The target is a bacterial acylphosphatase, a small enzyme that hydrolyses acyl phosphates. Its site is a mostly helical surface bordered by strands, and the binder is a nanobody that meets it with all three CDR loops and part of the framework.

Target sequence: MDKQCHQFMVAGHVQGVGFRYHTAHQGLKLGLTGYAKNLPSGEVEVVACGGLAELDQLHAWLQIGPKTARITKVTRSVSLPRQRYVGFAIL

Starting nanobody: QLQLQESGPGLVKPSETLSLTCTVSGGYSSDYIYFYGWIRQPPGKGLEWIGHIKFGGFTNYNPSLENRVTISVDTSKNQFSLKLSSVTAADTAVYYCARSEVHRDSGEVRSYRGQGTLVTVSS

In silico complex, binder last:
Amino acid sequence: MDKQCHQFMVAGHVQGVGFRYHTAHQGLKLGLTGYAKNLPSGEVEVVACGGLAELDQLHAWLQIGPKTARITKVTRSVSLPRQRYVGFAIL
Amino acid sequence: QLQLQESGPGLVKPSETLSLTCTVSGGYSSDYIYFYGWIRQPPGKGLEWIGHIKFGGFTNYNPSLENRVTISVDTSKNQFSLKLSSVTAADTAVYYCARSEVHRDSGEVRSYRGQGTLVTVSS
């Protein structure tokens, strides 16, 4: 399996609106592991690991987000795996 | 039935531009948001995301390639394209086009990709 980890930095109105919960739900449905973490900047850091097709699907969904959020920018980059993630955490 | 078919030259000289087209045949629904993209797999390596374009013209590129890559859509021909400039041997790969679909209400995501086409960069 060609597992990879990618980081997605998500900007907008994305904290306090259920965004991390919905992101974790999408990640689990796609068979991805990782986390969604609130940052002091107001951004959410999403790290997801799995197949490239599923990472692409998550990327597309993050551009939209749940109805309670407003997404203004999603930046994607390769993330070197620092640890094995189990499940998809909300941090 | 959705079909995605890559086309373009299989051999490109170093420093030139790699140019591929993906022809899309299949239906659309107003219930979904569509993303059209490219991925590649260099020989003996993992898949690498290149970028995608959201229907409506917004693009996202892999930061490692963004200075050399352009993805565009021709809706009149049901096609989207990849241009990668200033290629080197490192750009030799199987290139795949893809469509991702996000349901507007449920957030359900589906993804489809073509069979792939080998592009060799050789002097």

Numbering runs sequentially along each chain and follows no antibody scheme. All structures and binding effects here are predictions from computer-generated interfaces, not measurements.

At the start, the binder's framework covers target L52, CDR2 rests on H59, CDR1 lies over A60, Q63 and I64, and CDR3 reaches across to Q26, Q57 and W61. Each variant makes two edits to the baseline, meaning the best design so far, and is compared with it. Edits are always in the binder.

The first variant combines V102→W and V109→L in CDR3. V102 sits against target A60, W61 and I64, and V109 against Q57 and W61. Under this variant, interaction with the target is predicted to be strongly disfavoured. No reliable bound arrangement emerges, so the new contacts are unknown. Both edits add bulk beside target W61, which suggests crowding where the compact valines fit.

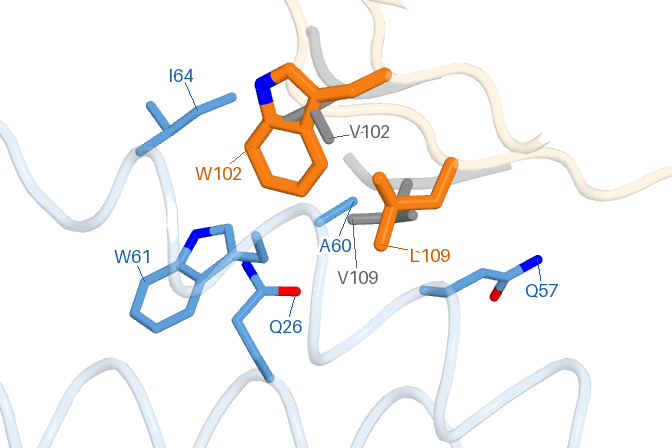
V102→W and V109→L near target Q57, A60, W61 and I64, with old side chains in gray, new ones in orange and target residues in blue. Throughout, dashed lines are the polar contacts of just the one model drawn; the description keeps to bonds found in a majority of the models.

Next come N60→Q in CDR2 and R110→L in CDR3. N60 leans on target H59, while R110 only grazes Q57. The computed annotation for the pair is strongly affinity-reducing. The complex is too uncertain to inspect. Glutamine keeps the amide but holds it one carbon farther out, which may spoil the fit at target H59, though losing the arginine could matter as much.

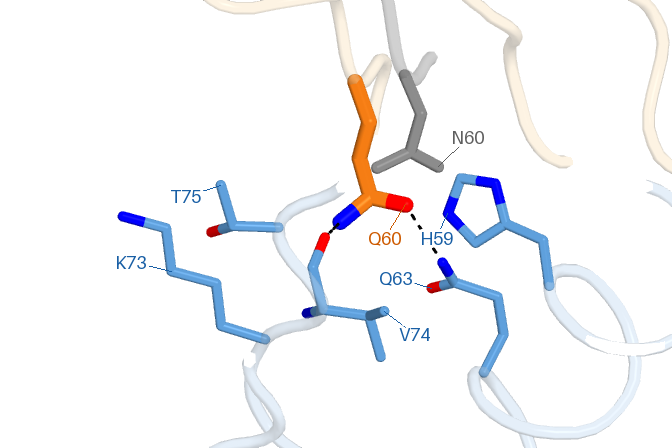
N60→Q near target H59, Q63 and V74.

G107→M and R110→G both alter CDR3. The backbone of G107 hydrogen-bonds to target Q26, and R110 lies at the fringe of Q57. Basically, these edits push predicted binding far downward, leaving no dependable placement. Glycine permits backbone angles that other residues resist, so removing it at one position and adding it at another may reshape the loop.

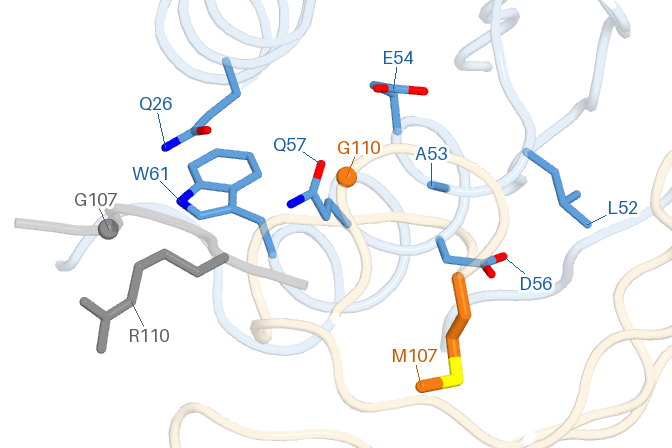
G107→M and R110→G laid onto the baseline's pose, near target Q26, Q57 and W61.

K54→G in CDR2 is paired with R110→V. Both old residues are peripheral, with K54 brushing target I64 and R110 brushing Q57. With these edits, the modelled affinity of the binder falls sharply, and its position becomes uncertain. Such faint contacts do not explain the loss. The removal of two positive charges, or a change in loop shape, might contribute.

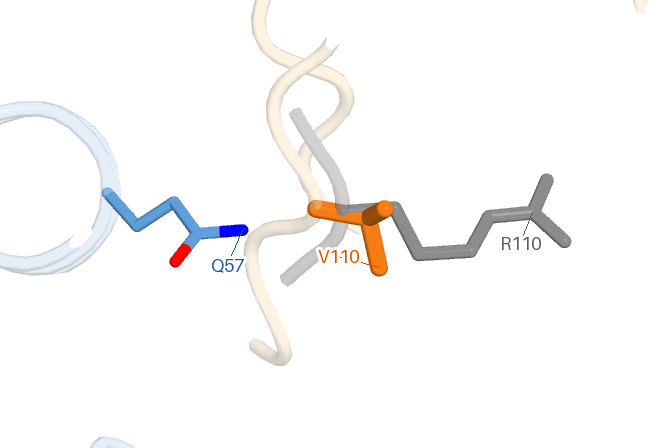
R110→V laid onto the baseline's pose, beside target Q57.

N60→L and V109→L place leucines where N60 meets target H59 and V109 meets Q57 and W61. Interaction is expected to be heavily disfavoured, and no trustworthy complex forms in the model. V109→L has now appeared in two poor variants, but never alone, so the loss of the N60 amide is an equally possible cause here.

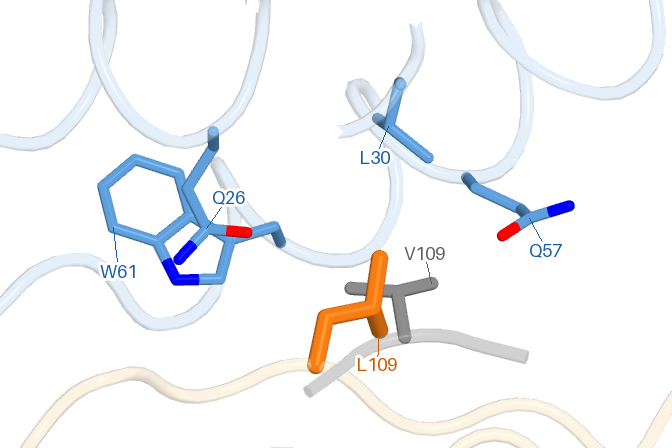
V109→L among target Q26, L30, Q57 and W61.

The next variant carries F35→L in CDR1 and S111→E in CDR3. The F35 ring covers target A60, Q63 and I64, and S111 touches Q57. This pair is predicted to be affinity-reducing, although less severely than the earlier ones. Its contacts cannot be read with confidence. Leucine may cover the helix less fully than a flat ring, or glutamate may be awkward in the serine's place.

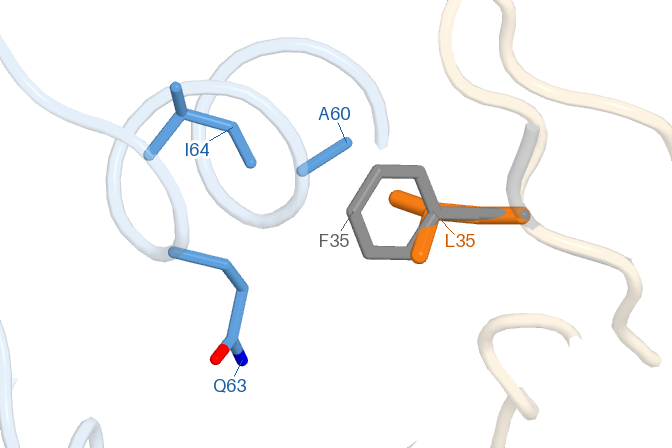
F35→L laid onto the baseline's pose, against target A60, Q63 and I64.

G107→K and V109→Y replace the glycine that bonds to target Q26 and the valine that rests on Q57 and W61. Together they drive computed binding steeply downward, with no settled binding geometry. As in the other variants at these positions, larger side chains may keep CDR3 from lying close to the target. The starting design remains the baseline.

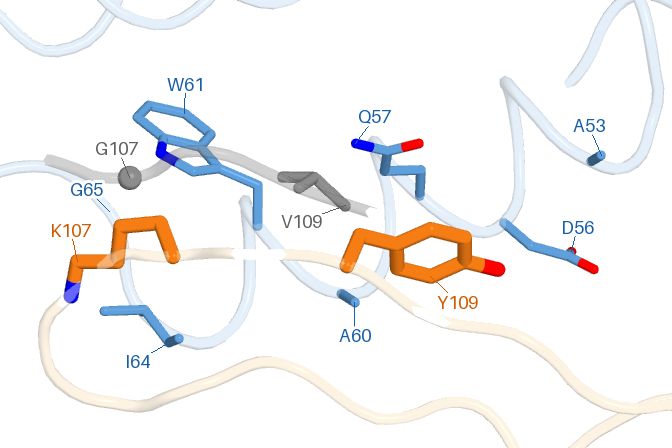
G107→K and V109→Y near target D56, Q57, W61 and I64.

I33→V in CDR1 comes with F58→V in CDR2. I33 contacts target I64, whereas F58 has no consistent partner on the target. With these edits, predicted affinity rises greatly, and the variant becomes the baseline. V33 still touches target I64, and V58 makes no lasting contact. Elsewhere, binder R104 gains a backbone hydrogen bond to target K67, and binder P63 leaves target R76. Trimming the side chains may let the loops settle better, but neither edit can take the credit alone.

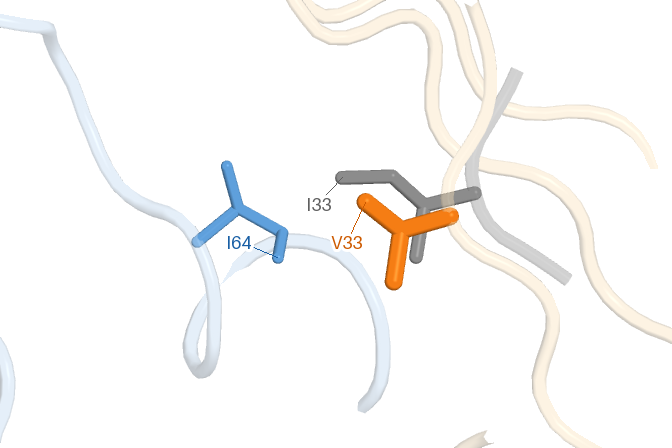
I33→V beside target I64.

On this baseline, H52→G and G107→N change a CDR2 histidine lying against target H59 and the glycine bonded to Q26. The prediction marks them as strongly affinity-reducing and offers no clear bound structure. Deleting the histidine ring could leave a gap. Position 107 has now fared badly with methionine, lysine and asparagine, which is consistent with a need for glycine, although each came with a second edit.

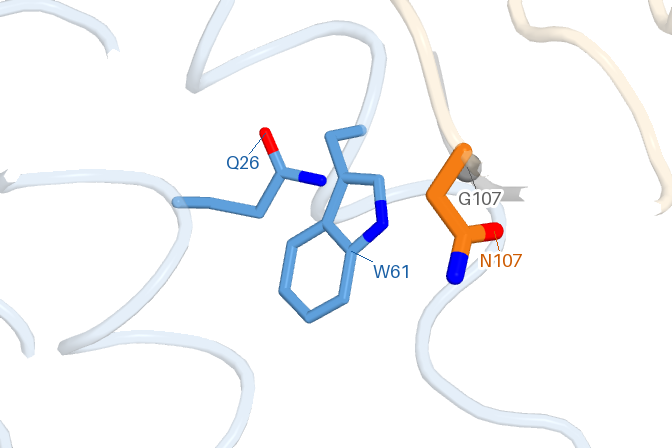
G107→N near target Q26 and W61.

K54→L and R104→Y exchange two positive residues for uncharged ones. K54 skims target Q63 and I64, and R104 in CDR3 has the backbone hydrogen bond to K67. In short, the pair sends expected binding far downward, and the binder cannot be placed reliably. A backbone bond need not depend on the side chain, so the cause may be indirect, perhaps altered loop shape or charge balance.

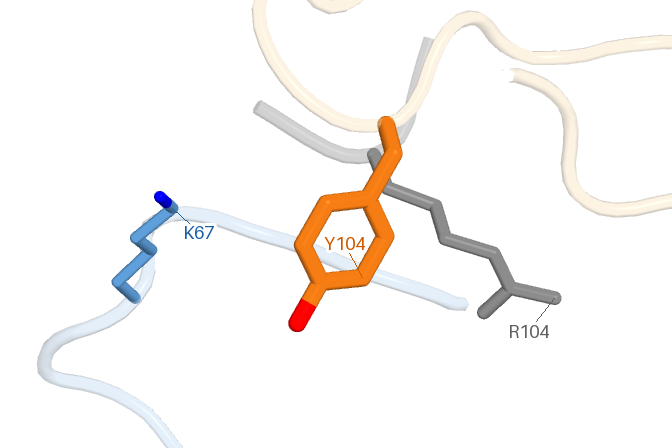
R104→Y beside target K67.

S100→T and E108→L both lie in CDR3. S100 just reaches target D56 and A60, and E108 has no stable contact. Here the computed affinity rises, and both edits join the baseline. T100 sits against target Q57 and A60, while L108 finds no regular partner. The gain comes despite lost backbone hydrogen bonds from binder R104 to target K67 and from binder V109 to target Q57. Threonine's extra methyl plausibly fills space by the helix, though removing a negative charge at 108 may also help.

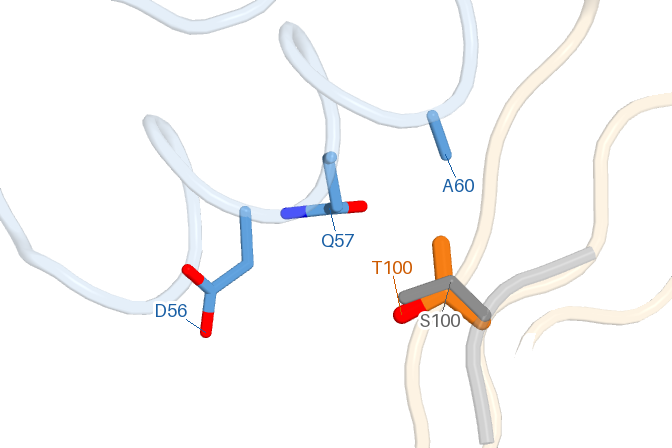
S100→T near target D56, Q57 and A60.

F35→V is then combined with R104→K. In the current baseline, F35 rests on target A60 and Q63, and R104 only brushes K67. Under this variant, the modelled interaction is disfavoured. V35 contacts target H59 instead, and K104 grazes I64. Binder V33 moves from target I64 to Q63, binder L47 loses target L52, and binder W49 trades target H59 for H6 and V78. The spread of changes suggests that the whole nanobody shifts, possibly because the ring helped to seat it.

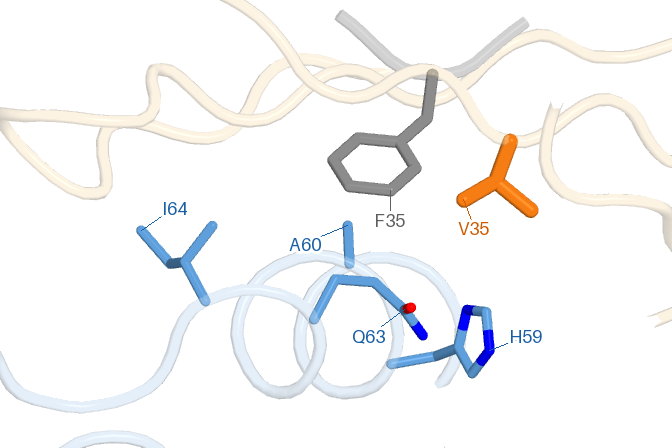
F35→V near target H59, A60, Q63 and I64.

F55→Q in CDR2 accompanies T100→Y. F55 has no persistent target contact, and T100 lies against Q57 and A60. The predicted annotation is affinity-enhancing, and this variant becomes the baseline. Y100 both presses on target D56 and hydrogen-bonds to it, while Q55 stays unengaged. Binder F35 regains target I64, and binder V109 regains target W61. Tyrosine likely suits this spot because its ring supplies surface and its hydroxyl can donate to a carboxylate, but a contribution from Q55 cannot be excluded.

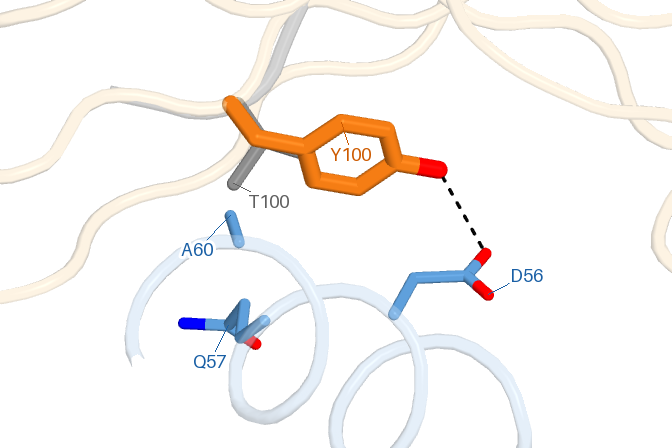
T100→Y near target D56, Q57 and A60.

V33→S and Y100→E alter the valine touching target I64 and the tyrosine bonded to D56. Basically, they push modelled binding a long way downward. Without a credible complex, only chemistry offers a guide: glutamate would put a negative charge near the negative target D56, and serine offers little nonpolar surface to I64.

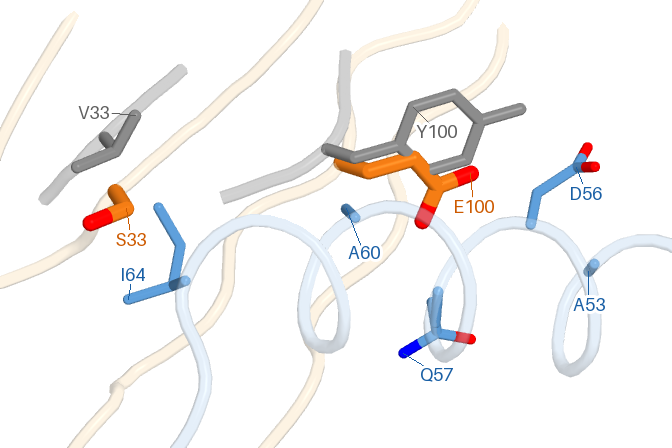
V33→S and Y100→E laid onto the baseline's pose, near target D56, Q57, A60 and I64.

F35→W and Y100→H each swap one aromatic ring for another. F35 spans target A60, Q63 and I64, and Y100 engages D56. With these edits, expected affinity falls steeply. W35 covers target H59, A60 and Q63 but misses I64, and H100 touches D56 and A60 without the hydrogen bond. Binder H52 and N60 both lose hydrogen bonds to target Q63, and H52 also leaves target H59. The larger tryptophan may displace CDR2, while histidine may be too short to bond as tyrosine does.

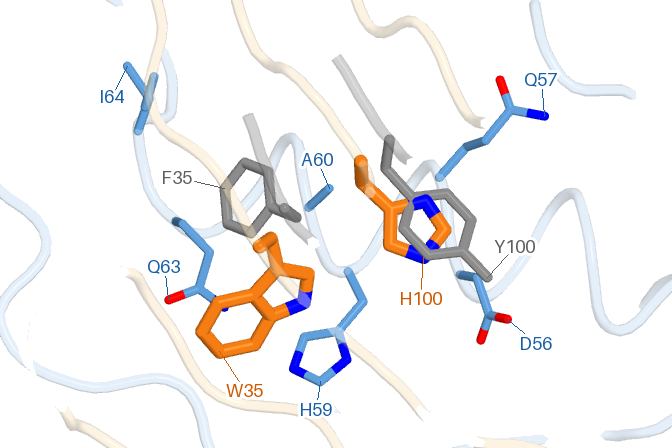
F35→W and Y100→H along target D56, H59, A60, Q63 and I64.

R110→H and S111→K change neighbours in CDR3. R110 lightly touches target Q57, and S111 sits against it. Interaction under this variant is computed to be strongly disfavoured. Neither new residue keeps a steady contact with the target. Lysine, like glutamate before it, may be too long for the place that serine occupies, although the arginine is lost here as well.

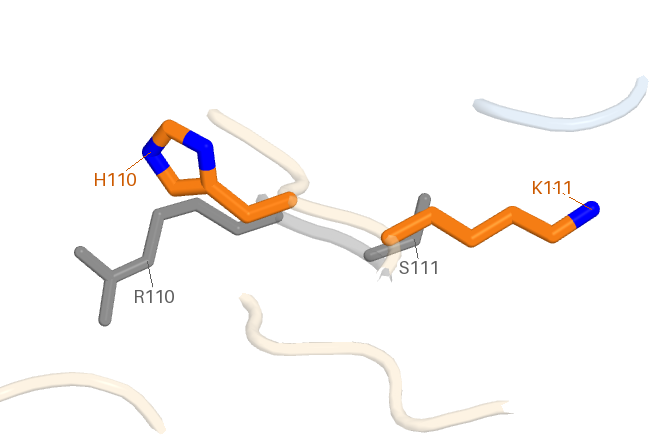
R110→H and S111→K, with the old binder laid onto the new pose and no target residue close enough to be drawn.

K54→F and Q55→Y put adjacent aromatic rings into CDR2. K54 skims target Q63 and I64, and Q55 has no regular contact. The pair is predicted to be strongly affinity-reducing. F54 now lies against target Q63. Binder H52 gives up its hydrogen bond to that residue, bonding to target H59 and touching D56, while binder N60 bonds to the backbone of target V74. CDR2 appears to be repositioned, which shows that new contacts need not make a better interface.

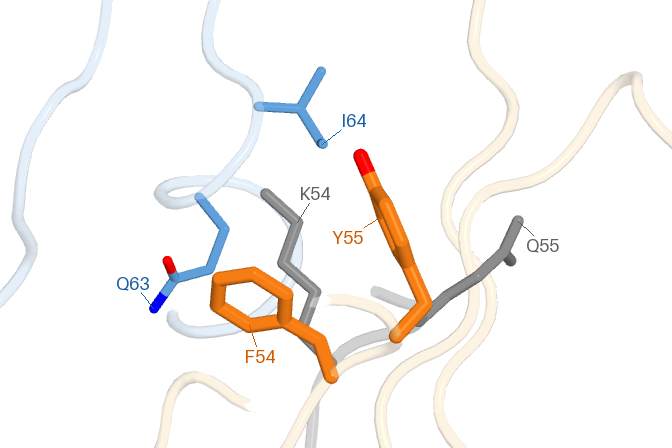
K54→F and Q55→Y near target Q63 and I64.

The best design overall carries I33→V, F55→Q, F58→V, S100→Y and E108→L. It is predicted to bind far better than the start, and its interface is modelled with confidence.

Final nanobody: QLQLQESGPGLVKPSETLSLTCTVSGGYSSDYVYFYGWIRQPPGKGLEWIGHIKQGGVTNYNPSLENRVTISVDTSKNQFSLKLSSVTAADTAVYYCARYEVHRDSGLVRSYRGQGTLVTVSS

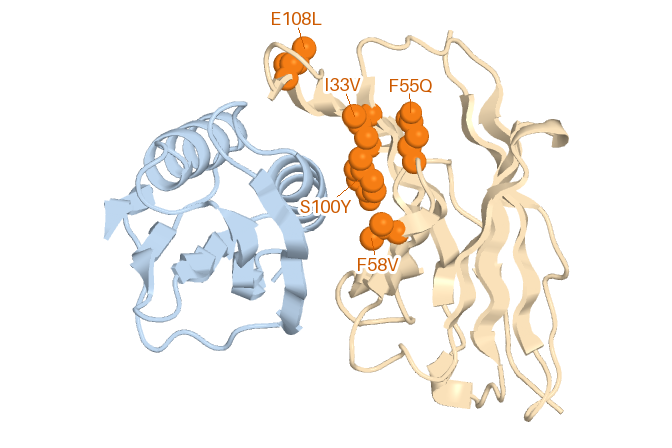
The whole final complex, with the target in pale blue, the binder in pale orange and the side chains that differ from the start as orange spheres.

Against this target, the predictions favour side chains closely sized to the helical surface. Binder position 100 does best as tyrosine, hydrogen-bonded to target D56, and position 35 as phenylalanine, covering target A60, Q63 and I64. Compact valines at binder 33, 102 and 109 suit the nonpolar patch around target W61 and I64. Small residues are preferred at binder 107 and 111, with glycine at target Q26 and serine at Q57.

Around this core, the polar binder residues H52 and N60 rest on target H59 and hydrogen-bond to Q63, and binder D105 forms a salt bridge with target K67. The hydrophobic framework residues I39, L47 and W49, which no variant edits, cover target L52.

Because the edits come in pairs, the lessons for single positions remain inferences. On that footing, the predictions favour avoiding extra bulk at binder 102, 107, 109 and 111, a negative charge facing target D56, and changes that pull CDR2 away from target Q63. They also favour keeping binder K54 and R110: their contacts are faint, yet every variant that replaces either is predicted to bind far more weakly.